# An Antibody on an ArsR/SmtB-Family Transcription Factor

Our target was a transcription factor of the ArsR/SmtB family, from *Microbacterium*; proteins of this family are bacterial DNA-binding regulators, many of them responsive to metals. The binder was an antibody Fv, one heavy and one light variable domain, numbered sequentially along each chain.

Target sequence: MPGFVPTPLGENVEAAIDILGNRIRVAILGYLQAHGPALRGEIATALGLVPGTVSSQLGVLLDAGVITTDPPAEQIRPGSRVRYVAVPERIDHLYLTLGQALGVTVDR

Starting design, heavy then light chain: VH: EVQLVESGGGLVQPGGSLRLSCAASGYISITDIIHWVRQAPGKGLEWIGGISPVFGFTIFSPKFKGRFTISADTSKNTAYLQMNSLRAEDTAVYYCARGDPYRGFHYWGQGTLVTVSS VL: DIQMTQSPSSLSASVGDRVTITCRASSSNVNNYVHWYQQKPGKAPKLLIYSNSRLASGVPSRFSGSRSGTDFTLTISSLQPEDFATYYCQQRWLAGGVYTFGQGTKVEIK

Here is the predicted structure of the unmutated complex.
């Protein structure tokens, strides 16, 4: 269909759709918010997911800024026990951005 | 080395406006927020709000939302605090600080003094 | 009512003393995103403890943090001359993403 191009929704709206429109990503974020920092294996076990799937999704979530690591990325060494940590401010941002795009009045 | 430098403080009359700058240097994590915190003479620390320089969103204390606005120029690694309708009780040292909710505010500037007086 | 009530407001202590400072959260459902800062006169605050119990980079191990219910405690196990300062706790609240500081505790030389 040449000539049809969806109107761009803006970077933050597109990120909100991409991150919040995926079952696995939402499940990982919900788990981390409920249980605090967690190892990849703990996430995989809790959600019944294959470790490779969790690793791939954690990479996407890190790039989106909705999670971070402890220790911080610059302090990770071979053998580090890396815990993933939800970033509530960015998660809230994406949620509210989606609400605005849908025309839902939000007041915080 | 990570460094934060505030500027733009000074003497201003009640009802006036002032814009503070916070110039950041060094690596900034995509999860970092640049925060504004003030401290009136002899008083404690008071959080104003912050901005994500990477994602552009702001967060605010309800006390300051509306009178104060926060913006950033990502090309200059600089955040701004615009203060309007200033009052005597806004007299304080204004700090910028950098951090995220898990790690806290791990870098601070040295502060810039704002004095609101006739 | 999102408040961190810090106590005591001041204390006097000698070098070598064990010092404890408490912040109480006004809500019973608080997370561990409580941070502790040290501030000396004329200087910016310095992060000591993040997320309740994690020691910030470069901070001596005599500083520690702990939690019991809604009470968060900063402990200095053996006070040193450079530890005379004002200490603040800070909470980030999930509702609205608001940060609040405690009122501060001034630690003075006896």
């Amino acid at each position: 269909m040449p000539g049809f191009v969806p109107t761009p929704l803006g970077e933050n709206v597109e990120a909100a759709i991409d991150i919040l429109g995926n079952r696995i990503r939402v499940a990982i974020l919900g788990y981390l918010q409920a249980h605090g920092p967690a190892l990849r294996g703990e996430i995989a076990t809790a959600l019944g997911l294959v470790p490779g799937t969790v690793s791939s999704q954690l990479g996407v979530l890190l790039d989106a800024g909705v999670i971070t690591t402890d220790p911080p990325a610059e302090q990770i060494r071979p053998g580090s026990r890396v815990r993933y940590v939800a970033v509530p401010e960015r998660i809230d941002h994406l949620y509210l951005t989606l609400g605005q795009a849908l025309g839902v009045t939000v007041d915080r | 080395e990570v460094q934060l430098v505030e500027s733009g403080g000074g003497l201003v009359q009640p009802g006036g406006s002032l814009r503070l700058s916070c110039a950041a240097s060094g690596y900034i994590s995509i999860t970092d927020i640049i925060h504004w915190v003030r401290q009136a003479p002899g008083k404690g620390l008071e959080w104003i709000g912050g901005i994500s320089p990477v994602f552009g969103f702001t967060i605010f204390s309800p006390k300051f939302k509306g009178r104060f606005t926060i913006s950033a120029d990502t090309s200059k690694n600089t955040a701004y605090l615009q203060m309007n309708s200033l009052r005597a009780e806004d007299t304080a040292v204004y700090y910028c600080a950098r951090g995220d909710p898990y790690r806290g505010f791990h870098y601070w500037g040295q502060g810039t003094l704002v004095t609101v007086s006739s | 009512d999102i408040q961190m009530t810090q106590s005591p407001s001041s204390l006097s202590a000698s070098v070598g003393d064990r010092v404890t400072i408490t912040c109480r959260a006004s809500s019973s459902n608080v997370n561990n995103y409580v941070h502790w800062y040290q501030q000396k006169p004329g200087k910016a605050p310095k992060l000591l403890i993040y997320s309740n119990s994690r020691l910030a980079s470069g901070v001596p191990s005599r500083f520690s943090g702990s939690r019991s219910g809604t009470d968060f405690t900063l402990t200095i196990s053996s006070l040193q001359p450079e530890d005379f300062a004002t200490y603040y706790c800070q909470q980030r609240w999930l509702a609205g993403g608001v940060y609040t500081f405690g009122q501060g505790t001034k630690v003075e030389i006896k």

Nothing here was tested at the bench: the structures, and every verdict on binding, are computed.

The site combined helices, strands and loops. It offered acids (Asp63, Asp70, Glu74, Glu89, Asp92), a basic pair (Arg90, His93) and greasier ground around Pro37, Val87 and Pro88. Each mutant was built on the reference, the best design so far, and replaced it only if it was predicted to bind better.

## The Edges at Asp63 and Glu89

The first mutant carried two changes, heavy Ile30→Lys in CDR1 and light Tyr99→Lys in CDR3. In terms of binding, the pair was a predicted improvement over the starting design, and it became the reference. Ile30 had only rested against the target's Gly65; Lys30 formed a salt bridge with Asp63 and a hydrogen bond to its backbone. Tyr99 had bonded to and packed against Glu89, and Lys99 replaced that with a salt bridge. Light Arg92 lost its own salt bridge to Glu89, and light Tyr33 lost contacts with Ala86 and Pro88. Positive side chains probably suited these acids, though the two changes can't be separated.

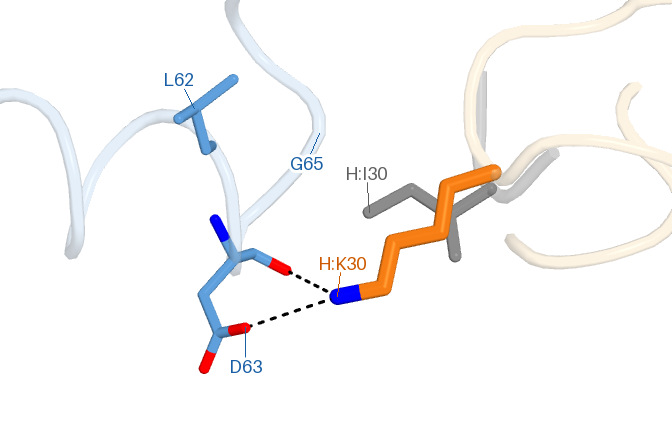
Heavy Ile30→Lys, with the old side chain in gray, the new one in orange, and the target's Leu62, Asp63 and Gly65 in blue. The close-ups each come from a single predicted structure, whose polar contacts are dashed; the text counts only contacts that most of the models share.

## The Helix from Glu89 to His93

Next came heavy Phe57→Glu in CDR2 with light Tyr50→Ser in the framework. For binding to the target, this pair was predicted to be badly harmful, so the reference stayed. Phe57 had lain across the target's Glu89, Arg90 and His93, while Tyr50 had no steady contact. The model settled on no trustworthy arrangement for the mutant, so there were no new contacts to read. Losing the aromatic ring at 57 is a plausible cause, no more.

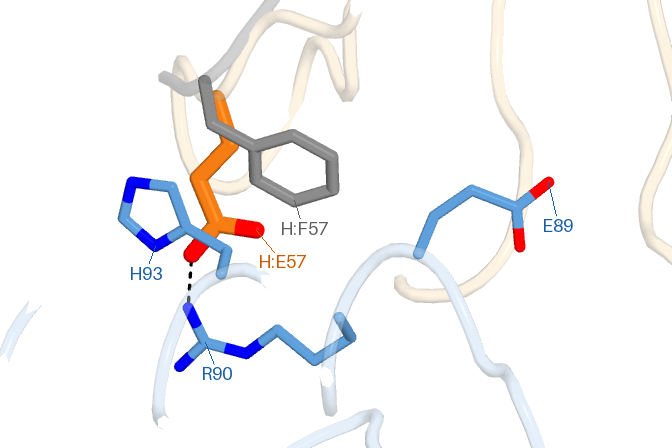
Heavy Phe57→Glu beside the target's Glu89, Arg90 and His93.

The following mutant joined heavy Ile59→Asn, in CDR2, to heavy Pro101→Lys, in CDR3. Honestly, it looked like a large step backward in the predictions, and it was dropped. Ile59 had packed against Glu89, and Pro101 against Val87 and Glu89. Again the model gave no reliable placement. Both changes put polar groups where nonpolar ones had been, which may have cost packing, but we can't say which mattered.

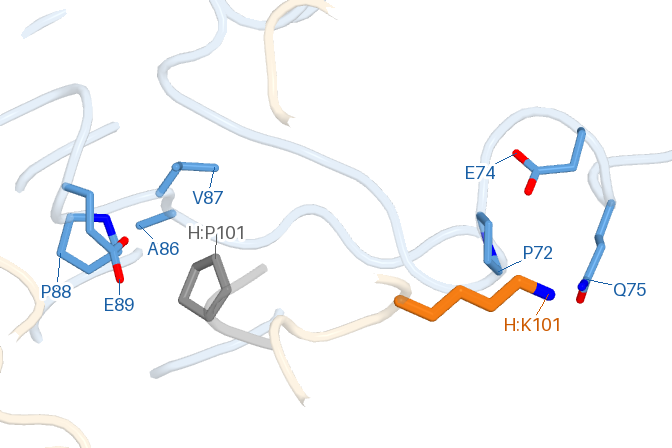
Heavy Pro101→Lys, laid onto the earlier design's pose, near the target's Pro72, Glu74, Gln75, Ala86, Val87, Pro88 and Glu89.

## Gly65 and the Neighboring Loops

Then heavy Phe55→Ile, in CDR2, was paired with heavy Arg103→Leu, in CDR3. After these changes, affinity for the target was predicted to be reduced, and the reference held. Phe55 had packed on Ala64, Gly65 and Arg90, with its backbone bonded to Asn12; Ile55 kept only Arg90. Arg103 had bonded to the backbone of Thr69 and packed on Pro72, and Leu103 held nothing steadily. The whole pose shifted, and light Arg54 lost its salt bridge with Asp70. Lost contact at both positions fits the result, but the shift blurs the blame.

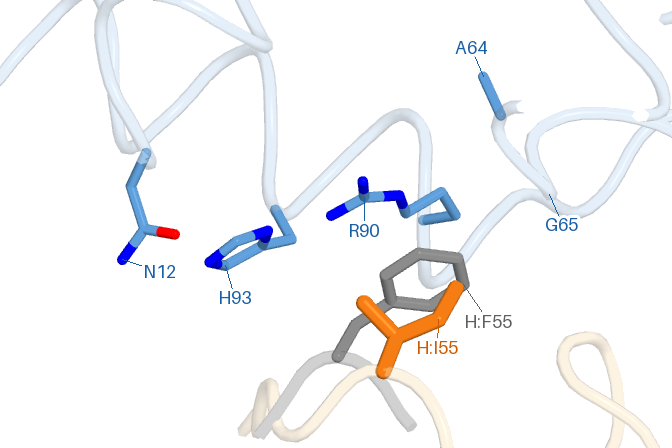
Heavy Phe55→Ile near the target's Asn12, Ala64, Gly65, Arg90 and His93.

On the light chain, Tyr33→Asp in CDR1 came with Gly96→Asp in CDR3. Binding with this pair was predicted to hold about level, so the reference was kept. Tyr33 had only grazed Val85, and Asp33 touched nothing steadily. At 96, a faint contact with Asp92 remained and another with Arg108 appeared. With so little contact before or after, a small effect is unsurprising.

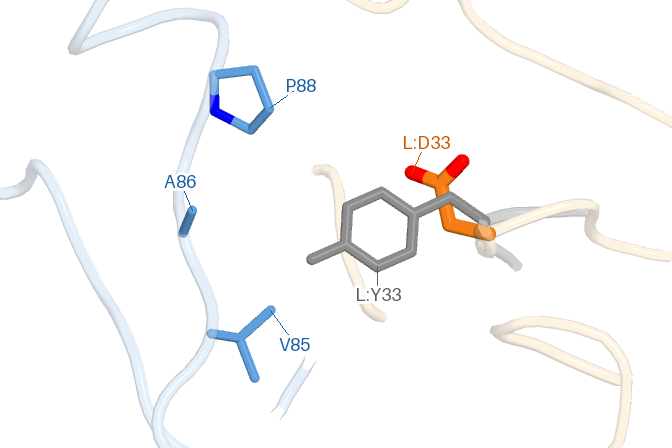
Light Tyr33→Asp near the target's Val85, Ala86 and Pro88.

Heavy position 30 came back as Lys30→Tyr, together with heavy Pro101→Gln. In terms of binding, this was predicted to be a long step backward from the reference, which stayed. Tyr30 packed on Leu62 and Gly65 and bonded to the backbone of Leu62, but the salt bridge with Asp63 was gone. Gln101 kept Glu89 and lost Val87. Tyrosine's lack of positive charge beside Asp63 may have hurt, though Gln101 shares the suspicion.

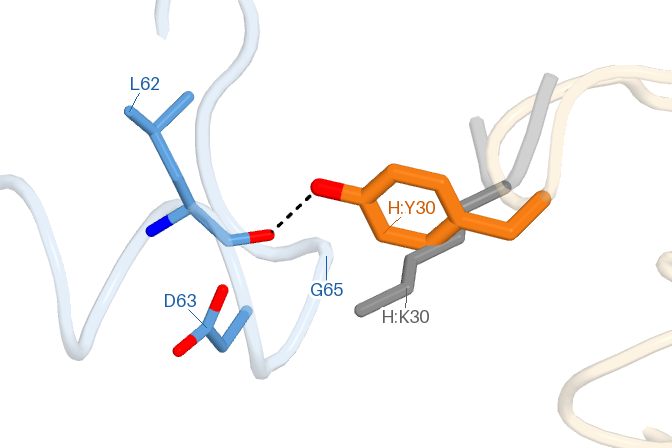
Heavy Lys30→Tyr near the target's Leu62, Asp63 and Gly65.

## The Pro88 and Glu89 Patch

Heavy Pro101→Ala and light Arg92→Tyr, both in CDR3 loops, were made together. For binding to the target, the pair was predicted to be beneficial, and it became the new reference. Pro101 had packed on Val87 and Glu89; Ala101 packed on Pro88 instead, while its backbone bonded to Glu89. Arg92 had made only faint contact with Pro88 and Glu89, whereas Tyr92 packed properly on Glu89. Heavy Arg103 lost its packing on Pro72. The firmer hold on Glu89 is a reasonable explanation, shared between the two changes.

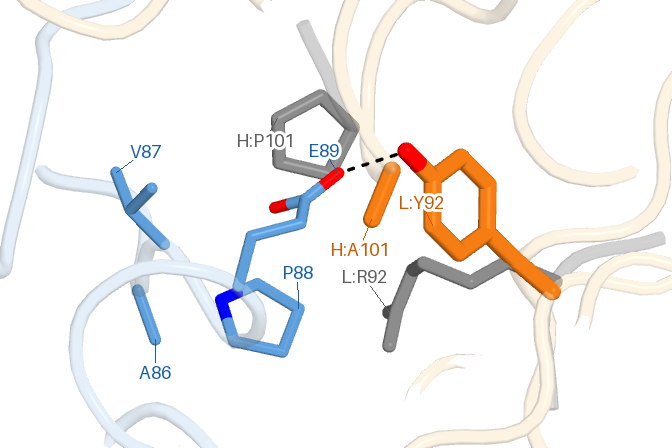
Heavy Pro101→Ala and light Arg92→Tyr near the target's Ala86, Val87, Pro88 and Glu89.

Next, heavy Phe55→Leu was combined with light Tyr33→Met. Honestly, this mutant looked like a step backward by prediction, and the reference stayed. Leu55 kept Arg90 but lost Ala64, Gly65 and the backbone bond to Asn12. Met33 exchanged packing on Pro88 for packing on Pro37. Leucine lacks phenylalanine's flat aromatic face, which may explain the thinner contact at 55, but the light-chain change could also have contributed.

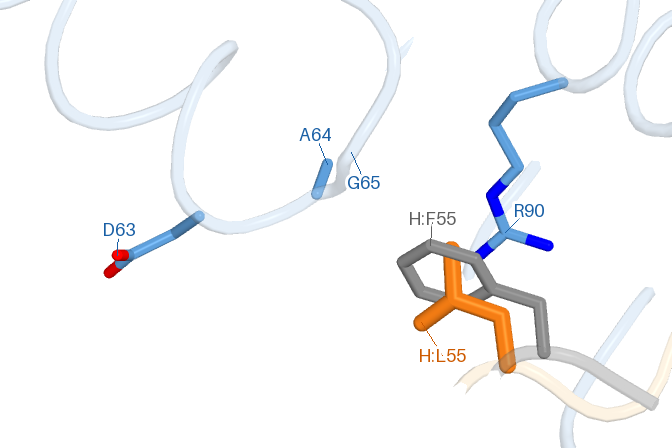
Heavy Phe55→Leu near the target's Asp63, Ala64, Gly65 and Arg90.

Heavy Tyr27→Lys, in CDR1, came with light Gly96→His. After these changes, affinity for the target was predicted to be essentially unchanged, so the reference was kept. Tyr27 had packed on Glu74, and Lys27 found no steady partner, even with that acid nearby. His96 still brushed Asp92 but no longer Arg108. Heavy Phe55 also lost Ala64. The contacts don't show why these losses cost so little.

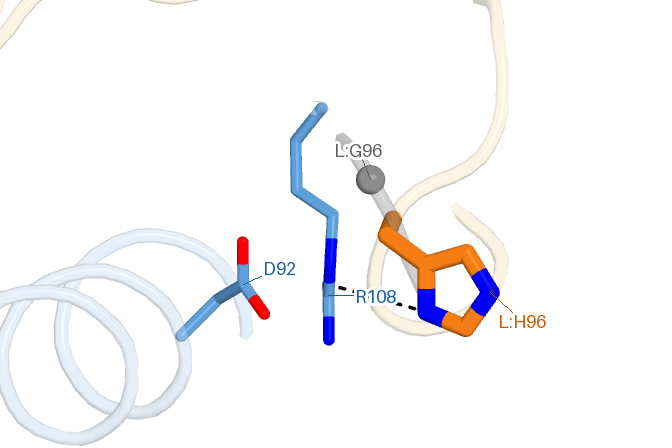
Light Gly96→His near the target's Asp92 and Arg108.

The next mutant held heavy Asp100→Gly and light Leu94→Lys, both in CDR3 loops. Binding with this pair was predicted to improve, and it became the reference. Position 100 made only a faint contact with Glu89 before and after. Leu94 had packed on Pro88, while Lys94 had no steady contact. Elsewhere, heavy Lys30 gained packing on Asp63 and a bond to the backbone of Leu62, and heavy Arg103 packed on Pro72 again. Removing a negative charge near Glu89 may have helped, but the pair can't be split.

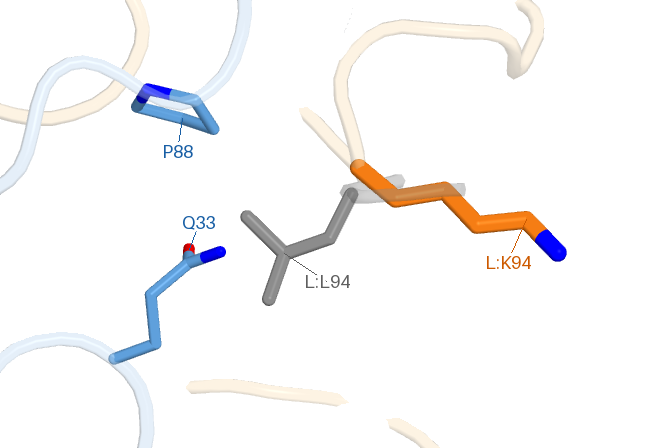
Light Leu94→Lys near the target's Gln33 and Pro88.

## The Acids Asp70 and Asp63

Heavy Arg103→Tyr was joined by light Val34→Leu, in CDR1. In terms of binding, it was predicted to be neither a gain nor a loss, and the reference stayed. Arg103 had made a salt bridge with Asp70 and packed on Pro72. Tyr103 kept Pro72, packed on Asp70, and bonded to both Asp70 and the backbone of Thr69. Position 34 touched nothing steadily either way. Tyrosine's hydroxyl and ring may have made up for the lost charge.

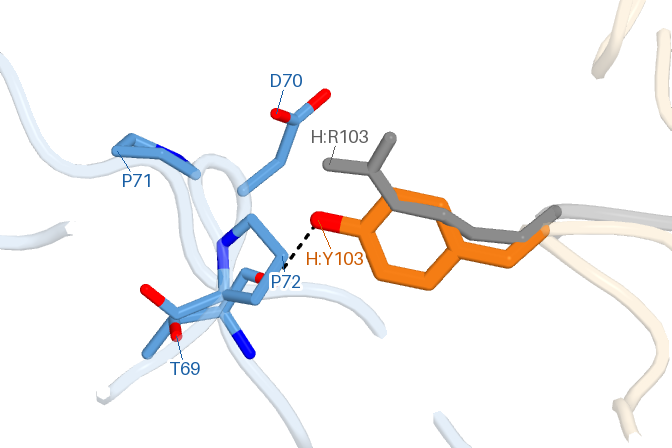
Heavy Arg103→Tyr near the target's Thr69, Asp70, Pro71 and Pro72.

Heavy Phe55→Trp then came with heavy Tyr102→Arg, in CDR3. For binding to the target, this pair was predicted to be severely harmful, and it was set aside. Trp55 kept the packing on Ala64, Gly65 and Arg90. Arg102 made a salt bridge with Asp70 and still packed there and on Val85, but lost Pro37. Heavy Tyr27 lost Glu74, and heavy Lys30 lost some contacts too. With so much retained, the contacts don't account for so large a drop.

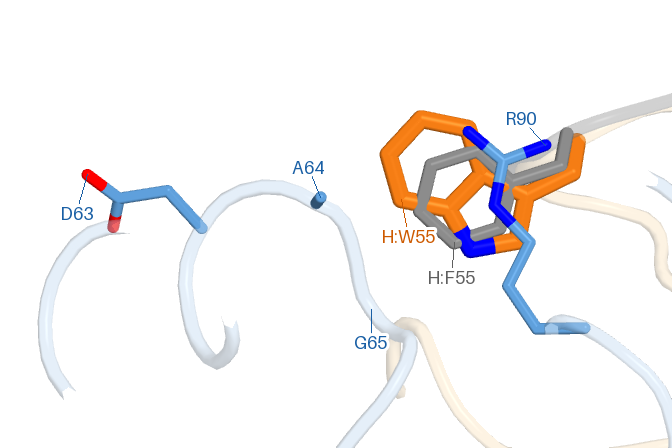
Heavy Phe55→Trp near the target's Asp63, Ala64, Gly65 and Arg90.

Heavy Lys30→Pro was tried with light Ala95→Gly, in CDR3. Honestly, it looked like a step backward in the model, and the reference held. Lys30 had bridged Asp63, packed on it, and bonded to the backbones of Leu62 and Asp63; Pro30 held none of this. Position 95 made only faint contact in either form. Proline has no charge to offer Asp63, so position 30 is the likelier source, though not an isolated one.

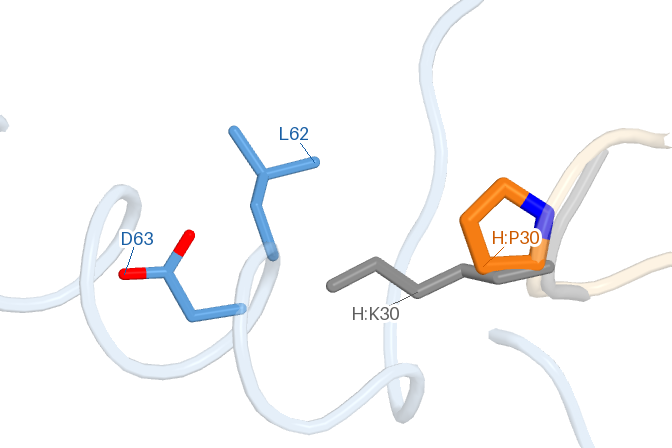
Heavy Lys30→Pro near the target's Leu62 and Asp63.

## The Helix Face and the Light-Chain Flank

Heavy Phe57→Pro was paired with heavy Gly100→Glu. After these changes, affinity for the target was predicted to be much reduced, and the reference stayed. Phe57 had covered Glu89, Arg90 and His93, while Gly100 only grazed Glu89. No dependable pose emerged, so the new contacts are unknown. The lost aromatic ring and an added negative charge near Glu89 are both possible culprits.

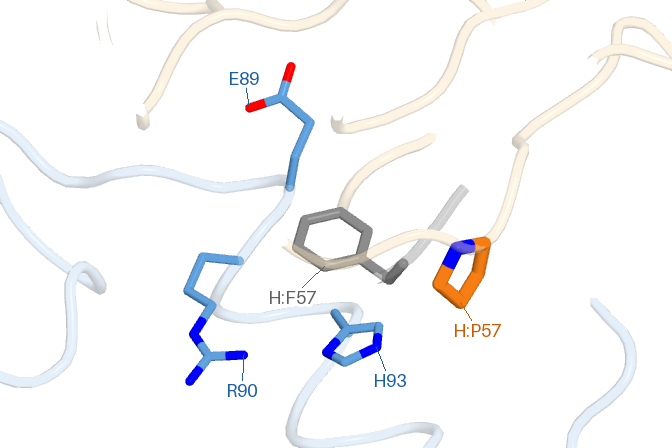
Heavy Phe57→Pro near the target's Glu89, Arg90 and His93.

Heavy Phe55→Asp came with heavy Ala101→Ser. Binding with this pair was predicted to worsen greatly, so it was not carried forward. Asp55 formed a salt bridge with Arg90 but gave up the packing on Ala64 and Gly65. Ser101 bonded to Glu89 through its side chain, losing Pro88 and the backbone bond. One new charge pair probably didn't repay the lost nonpolar contact.

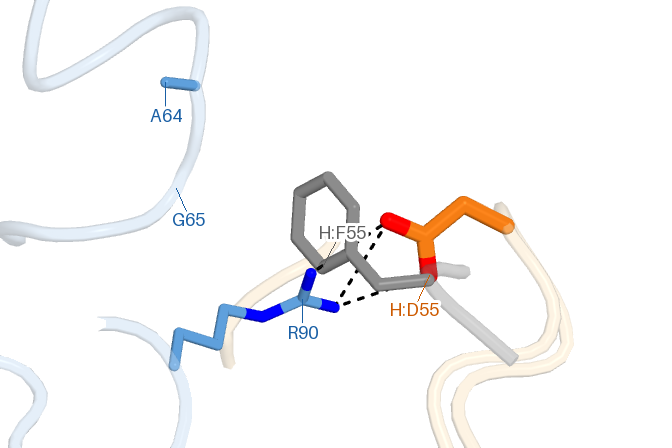
Heavy Phe55→Asp near the target's Ala64, Gly65 and Arg90.

Heavy Ala101→Pro was made with light Arg54→Phe, in CDR2. In terms of binding, this was predicted to be a big step backward, and the reference was retained. Pro101 still packed on Pro88 but lost the backbone bond to Glu89. Arg54 had bridged Asp70; Phe54 had no steady contact. Phenylalanine can't replace that charge, though the change at 101 may share the cost.

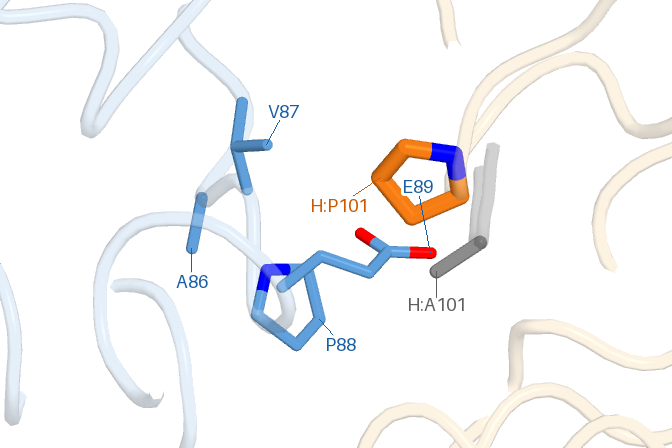
Heavy Ala101→Pro near the target's Ala86, Val87, Pro88 and Glu89.

## What This Target Wants from a Binder

The best design overall was therefore the one with heavy Lys30, Gly100 and Ala101, and light Tyr92, Lys94 and Lys99. It was predicted to bind far better than the start.

Best design, heavy then light chain: VH: EVQLVESGGGLVQPGGSLRLSCAASGYISKTDIIHWVRQAPGKGLEWIGGISPVFGFTIFSPKFKGRFTISADTSKNTAYLQMNSLRAEDTAVYYCARGGAYRGFHYWGQGTLVTVSS VL: DIQMTQSPSSLSASVGDRVTITCRASSSNVNNYVHWYQQKPGKAPKLLIYSNSRLASGVPSRFSGSRSGTDFTLTISSLQPEDFATYYCQQYWKAGGVKTFGQGTKVEIK

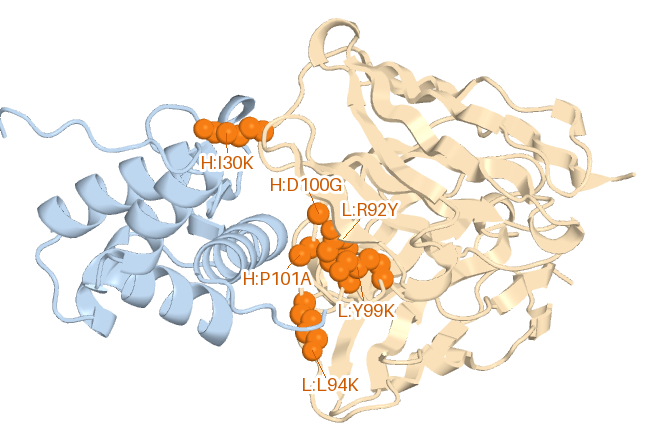
The whole final complex, with the target in pale blue, the binder in pale orange, and the side chains that differ from the start as orange spheres.

The predictions favor a positive side chain at heavy 30, facing Asp63: lysine came in with a gain, and tyrosine and proline each came with a loss. They favor phenylalanine at heavy 55 and 57, over Gly65 and the Glu89–His93 helix. No replacement tried there helped, and even tryptophan at 55 arrived in a much weaker pair.

At heavy 101, small alanine looked best beside Pro88 and Glu89; lysine, glutamine, serine and a return to proline all sat in poor pairs. Keeping tyrosine at heavy 102 seems prudent. Near Asp70, heavy 103 accepted arginine or tyrosine, while leucine came with a loss, and light Arg54 looks worth keeping. Light Tyr92 appears useful against Glu89. The benefit of light Lys94 and Lys99 is less certain, since neither held a steady contact in the best design.

What to avoid, on these predictions, is extra negative charge near Glu89 and trading away the aromatic packing of heavy CDR2. Light 96 looked forgiving. Nearly every change traveled with a partner, so these remain leanings rather than proofs.